# Substitutions in a minibinder against an anti-sigma factor antagonist

The binder covered a surface where acidic loops adjoin largely hydrophobic helices on the target, an anti-sigma factor antagonist from Streptomycetaceae. All structures and binding outcomes described here were computed, not measured.

Target sequence: MPSPPIIVRSTVADRAAVISVAGELDMETAPELRLAVSACLQQGPRSLSIDLSRVSFCDCSGLNALLRARRLTAEAGVRLRLLCPRPQLLALLANSDTAHCFTITRPGALPSLGHLVRPAHPPLQRRAG

Starting binder sequence: DFPVELLIDVMIDQHKKFLKYKRRGEMSESLIEMYKKVLRRLNRAIKKKLGIPPGNEEDDEELFQA

A model of the two together, with the target as the first chain:
Amino acid sequence: MPSPPIIVRSTVADRAAVISVAGELDMETAPELRLAVSACLQQGPRSLSIDLSRVSFCDCSGLNALLRARRLTAEAGVRLRLLCPRPQLLALLANSDTAHCFTITRPGALPSLGHLVRPAHPPLQRRAG
Amino acid sequence: DFPVELLIDVMIDQHKKFLKYKRRGEMSESLIEMYKKVLRRLNRAIKKKLGIPPGNEEDDEELFQA
């Protein structure tokens, strides 16, 4: 069964890049995230935020893509933030010993990121299944 | 801290992806090592929440055999 397409949308405004990801992030879909990160970084932003609030599932291949984003942004001097990871991804980050590699932001914590952050989302109460 | 049910679901899903990609021969050694680390840590965390003693390294190897 082929995976449903991942939805990756990006914008750069006021030197702040935001990537929104929806769907499943695994080996088959991670390349779209990697391309979006590279494209955003080519515009020379000061920061990159990856909105993970609609990522229903992430495996180690998806985690590897996030770790590559961490490396690329560090090399470019760009601040990386992960926005609103859901409980499944939070559990993966904790159980891969990689949560400390990221700045993780919950809803309502970064008003300067505006409409791309979903502060009303209840990201961590229950599994979405 | 995570409910044990969430950890079990994450473990099952990561393990299925590991076996799928391993069978297809698509994983780098570093990705294989990442899956193994994650599966070991999830297994340990689940056992801790269930009050089951942690196994030894030999038990962990069974996770990685198809």
């Amino acid at each position: 069964m082929p995976s449903p397409p991942i939805i990756v949308r990006s914008t750069v405004a006021d030197r702040a890049a935001v990537i929104s990801v929806a769907g499943e992030l695994d080996m088959e879909t991670a390349p779209e995230l990697r391309l979006a990160v590279s494209a955003c970084l080519q515009q020379g932003p000061r920061s990159l935020s990856i909105d993970l609030s609609r990522v229903s599932f992430c495996d180690c291949s998806g985690l590897n893509a996030l770790l590559r984003a961490r490396r690329l942004t560090a090399e470019a001097g760009v601040r990386l933030r992960l926005l609103c990871p859901r409980p499944q991804l939070l559990a993966l980050l904790a159980n891969s010993d990689t949560a400390h590699c990221f700045t993780i932001t919950r809803p309502g914590a970064l008003p300067s990121l505006g409409h791309l952050v979903r502060p009303a989302h209840p990201p961590l109460q229950r599994r979405a299944g | 801290d995570f409910p044990v049910e969430l950890l079990i679901d994450v473990m099952i899903d990561q393990h299925k992806k590991f076996l799928k990609y391993k069978r297809r021969g698509e994983m780098s050694e570093s990705l294989i090592e990442m899956y193994k680390k994650v599966l070991r840590r999830l297994n340990r965390a689940i056992k801790k929440k269930l009050g089951i003693p942690p196994g030894n390294e030999e038990d962990d190897e069974e996770l990685f055999q198809a």

The 66-residue binder met this surface mainly through two helices. Each step altered the running best, initially the starting design, and was compared with it.

## 1. M34H/V38P

In the binder's second helix, M34 lay against target C60, L63 and N64, and V38 against target C60, L92 and S96. The pair was predicted to destabilize the complex severely. No reliable pose emerged. Proline probably disrupted the helix, and histidine may have suited this nonpolar patch poorly.

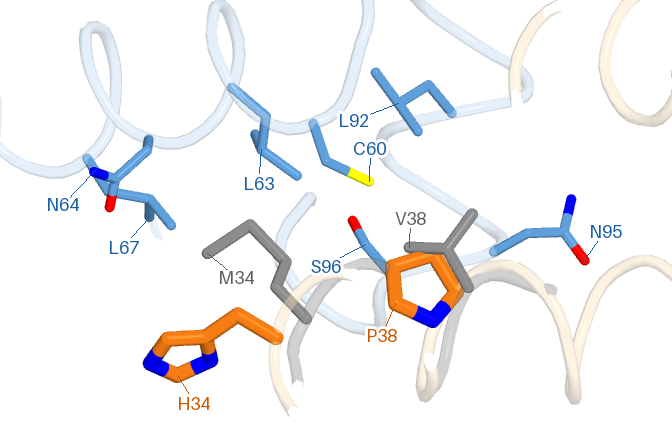
M34H/V38P overlaid on the earlier pose near target C60, L63, N64 and L92, with old side chains gray, new ones orange and target residues blue. Only one of the repeated predictions is pictured each time, with dashes for its possible hydrogen bonds; only those that persist from model to model count as bonds in the text.

## 2. Q14N/Y35H

Q14, in the first helix, hydrogen-bonded to the target backbone at C58 and C60, while Y35, in the second, hydrogen-bonded to target D59. These substitutions were expected to hurt greatly. N14 kept only the C60 bond, and H35 touched C60 without bonding to D59, suggesting that the shorter side chains lacked reach.

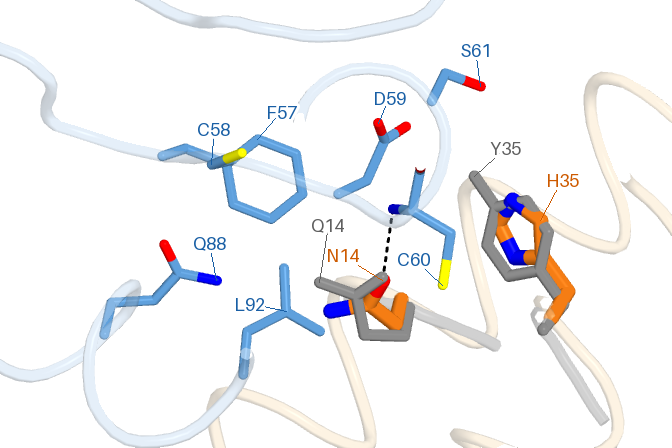
Q14N/Y35H beside target C58, D59 and C60.

## 3. D9S/R41N

D9, in the first helix, had no lasting target contact; R41, in the second, hydrogen-bonded to the backbone of target N95. Together the substitutions were predicted to stabilize the complex greatly, and both entered the running best. N41 preserved the bond, and S9 remained uninvolved. Binder E26 gained contact with target M27, while binder K20 lost its salt bridge to target E28. These changes did not readily explain the gain.

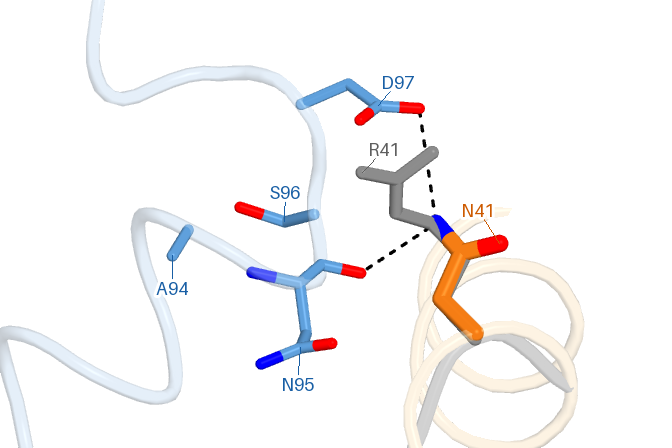
R41N near target A94, N95, S96 and D97.

## 4. D13G/Y35F

D13, in the first helix, rested on target F57, and Y35 engaged target D59 and C60. The combination was expected to hurt substantially. Neither new residue held a target contact, and binder E26 left target M27. Why the ring lost its packing along with its hydroxyl was unclear.

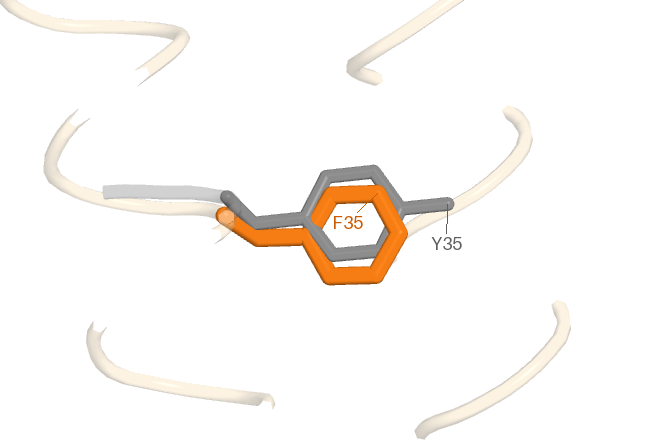
Y35F, with the earlier binder overlaid on the variant's pose.

## 5. K17I/N41L

K17, in the first helix, formed a salt bridge with target D26 and touched F57 and D59; N41 bonded to target N95. A large destabilization of the complex was predicted, with no dependable pose. Hydrocarbon side chains can supply neither polar interaction, which plausibly accounted for the loss.

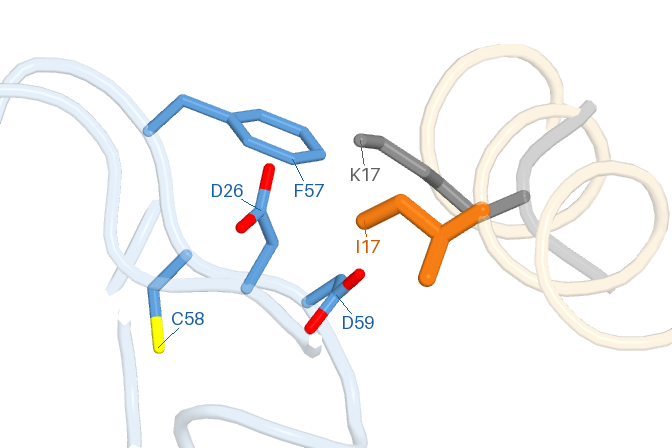
K17I overlaid on the earlier pose near target D26, F57 and D59.

## 6. L31A/V38S

L31 and V38 flanked target C60 from the second helix, with V38 also reaching target L92 and S96. Shrinking both was expected to hurt considerably. The binder adopted another pose in which neither position engaged the target, probably because too little nonpolar bulk remained around C60.

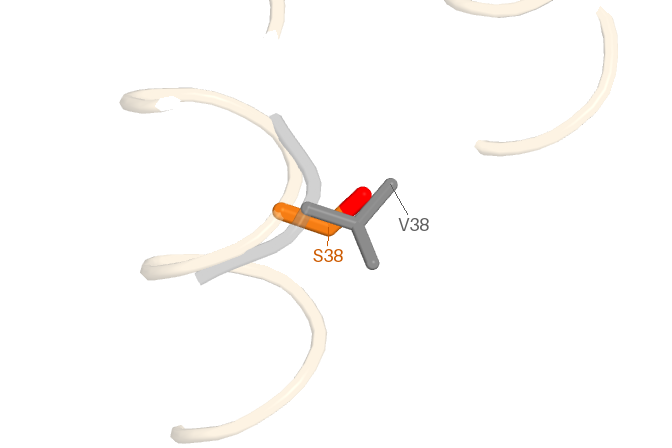
V38S, with the earlier binder overlaid on the variant's pose.

## 7. Y21F/K37R

Y21, in the first helix, lay on target M27 and hydrogen-bonded to E28. K37, in the second, only grazed target N95, S96 and D97. Though conservative, the substitutions were predicted to destabilize the complex strongly. The pose changed, leaving both without steady partners. Losing the tyrosine hydroxyl may have mattered, although an arginine effect could not be excluded.

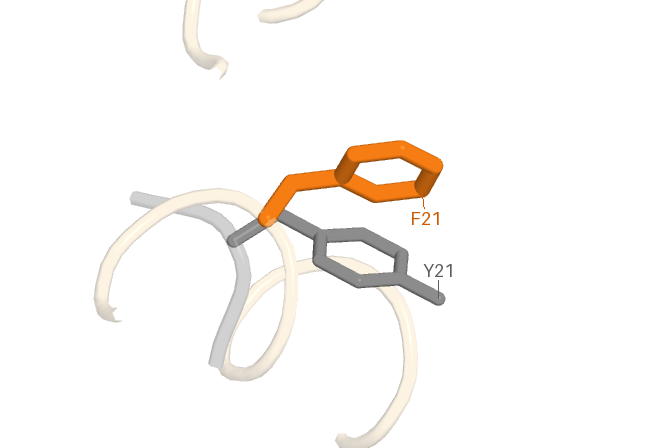
Y21F, with the earlier binder overlaid on the variant's pose.

## 8. L31I/N41H

L31 contacted target C60, and N41 bonded to the backbone of target N95. This pair was expected to hurt badly, and the binder could not be placed with confidence. Isoleucine's branching near the backbone or histidine's bulkier ring may have fitted poorly.

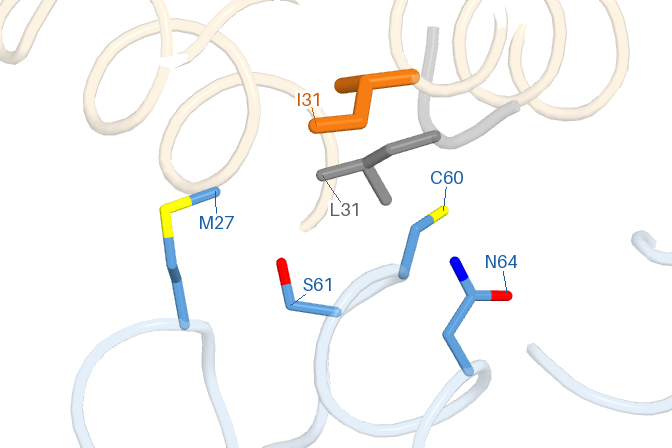
L31I overlaid on the earlier pose near target M27, C60, S61 and N64.

## 9. D13G/A66P

D13 touched target F57, whereas A66, the binder's last residue, had no regular partner. The variant was predicted to destabilize the complex markedly. It bound in a different modelled pose, with neither new residue engaged. The small original contact offered little explanation for so large an effect.

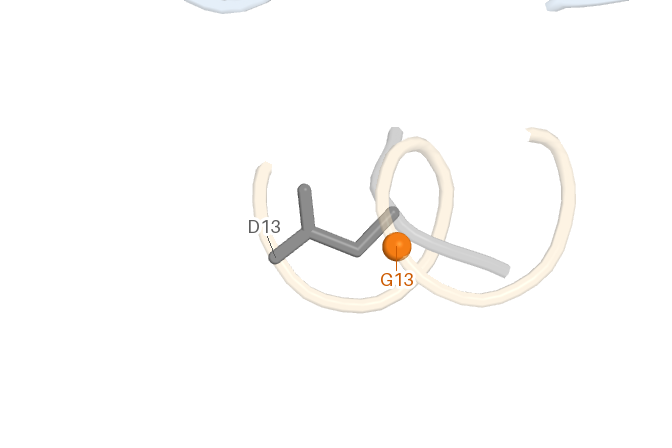
D13G, with the earlier binder overlaid on the variant's pose.

## 10. Y21S/L42I

Y21 engaged target M27 and E28, and L42, in the second helix, leaned on target N95. Replacing both was expected to hurt greatly. The binder shifted, and both positions lost their contacts. Serine was probably too short to stand in for tyrosine, though the reshaped side chain at 42 could have contributed.

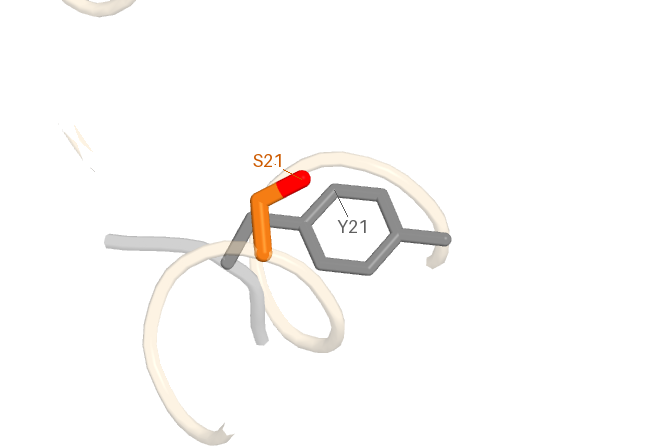
Y21S, with the earlier binder overlaid on the variant's pose.

## 11. E26F/Y35L

E26, in the loop between the binder's helices, touched target M27 close to the like-charged E28; Y35 met target D59 and C60. The prediction was a sharply destabilized complex, without a credible pose. Any relief of charge repulsion was perhaps outweighed by adding a ring in the loop or removing one beside C60.

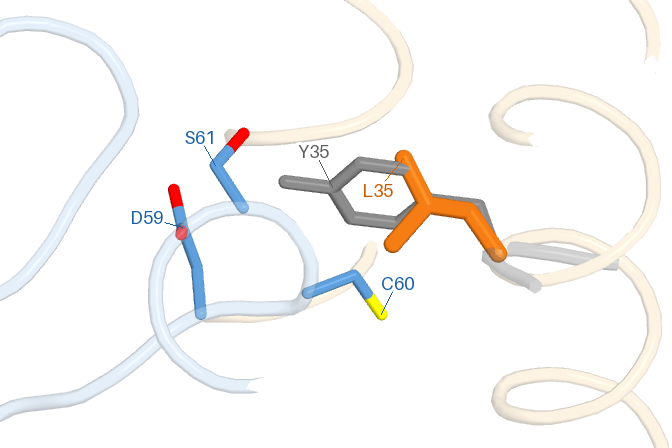
Y35L overlaid on the earlier pose near target D59, C60 and S61.

## 12. F2D/M27K

F2, near the binder's N-terminus, covered target L90, A91 and A94. Binder M27, in the connecting loop, brushed the target's own M27. The substitutions were expected to hurt. D2 scarcely reached A91, K27 had no stable contact, and binder E26 left target M27, although binder Y21 gained a hydrogen bond to target D59. Aspartate was probably a poor match for the hydrophobic patch.

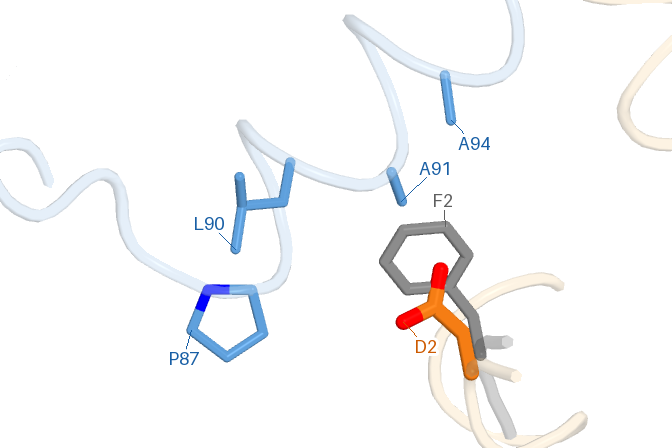
F2D beside target P87, L90, A91 and A94.

## 13. Q14L/L31I

Q14 bonded to the target backbone at C58 and C60, and L31 sat against target C60. The pair was predicted to destabilize the complex severely, and no trustworthy pose was found. Leucine cannot make glutamine's hydrogen bonds, a likely cause, but L31I had also accompanied the loss in step 8.

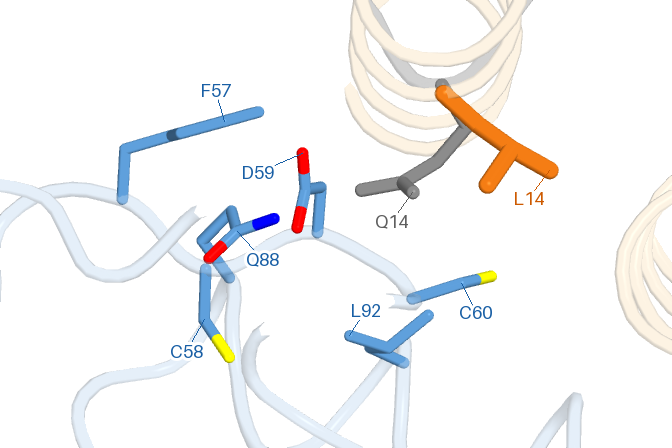
Q14L overlaid on the earlier pose near target C58, D59 and C60.

## 14. Y35F/K48E

Y35 bonded to target D59 and touched C60; K48, farther along the second helix, had no persistent contact. Predicted stability was essentially unchanged, and the running best was retained. F35 still met C60, E48 remained free, and binder Y21 now hydrogen-bonded to target D59, possibly compensating for the missing hydroxyl. Y35F alone was therefore unlikely to explain step 4.

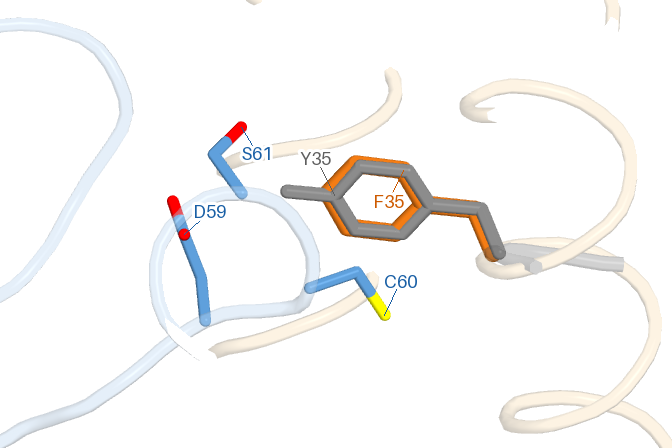
Y35F beside target D59, C60 and S61.

## 15. K17R/N41Q

K17 paired with target D26, and N41 with the backbone of target N95. Lengthening both was expected to hurt substantially. The pose changed and both interactions disappeared, suggesting that geometry mattered beyond charge and polarity. The starting design had accommodated a long arginine at 41, so length there was an incomplete explanation.

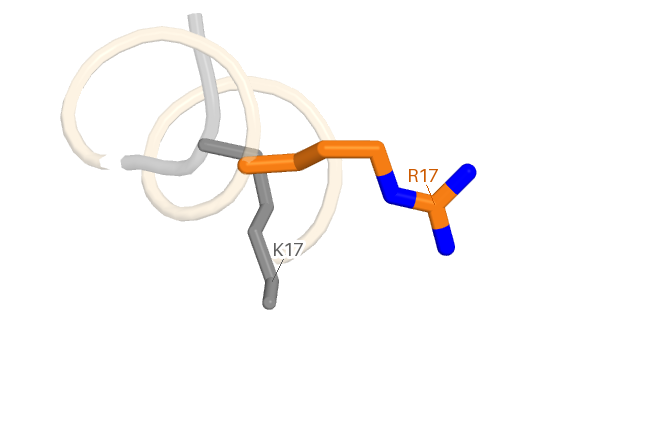
K17R, with the earlier binder overlaid on the variant's pose.

## 16. D13G/H15R

D13 rested on target F57, while H15, also in the first helix, made no sustained contact. The combination was predicted to stabilize the complex and became the running best. G13 only skimmed F57, R15 had no steady partner, and binder Y35 gained packing against target D59. A more positive binder may have suited the acidic loops. However, D13G also featured in the losses of steps 4 and 9, so neither substitution could be credited alone.

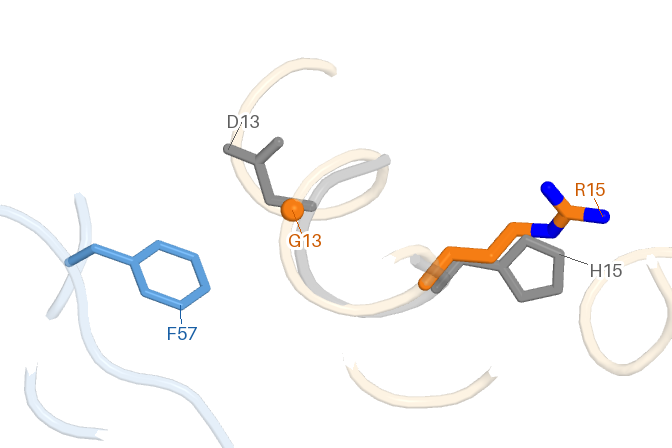
D13G/H15R near target F57.

## The final design and what the target favored

The best design carried D9S/D13G/H15R/R41N. It had a confidently modelled interface and was predicted to form a far more stable complex than the starting design.

Final binder sequence: DFPVELLISVMIGQRKKFLKYKRRGEMSESLIEMYKKVLRNLNRAIKKKLGIPPGNEEDDEELFQA

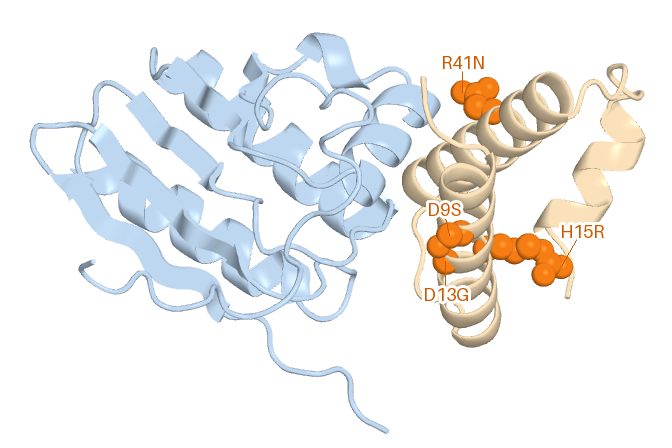
The final complex, with the target pale blue, the binder pale orange and side chains differing from the start as orange spheres.

Because substitutions came in pairs, preferences at single positions remained inferences. The predictions favored hydrophobic side chains at binder L31, M34 and V38 around target C60, and at F2 over target L90, A91 and A94. An aromatic ring suited position 35, where phenylalanine was tolerated in one pairing.

Along the target's loops, they favored glutamine at binder 14 for the C58 and C60 backbone, lysine at 17 for D26, and tyrosine at 21 for M27 and E28. Binder N41 bonded to the backbone of target N95, with L42 packed alongside. In the final model, binder K20 and R24 formed salt bridges with target E28, and K37 with target D97.

The predictions argued against proline within the second helix, small or polar replacements for the hydrophobic contacts, and nonpolar residues at 14, 17 or 41. Even conservative exchanges at the interface were often expected to hurt, whereas both gains left the central contacts intact.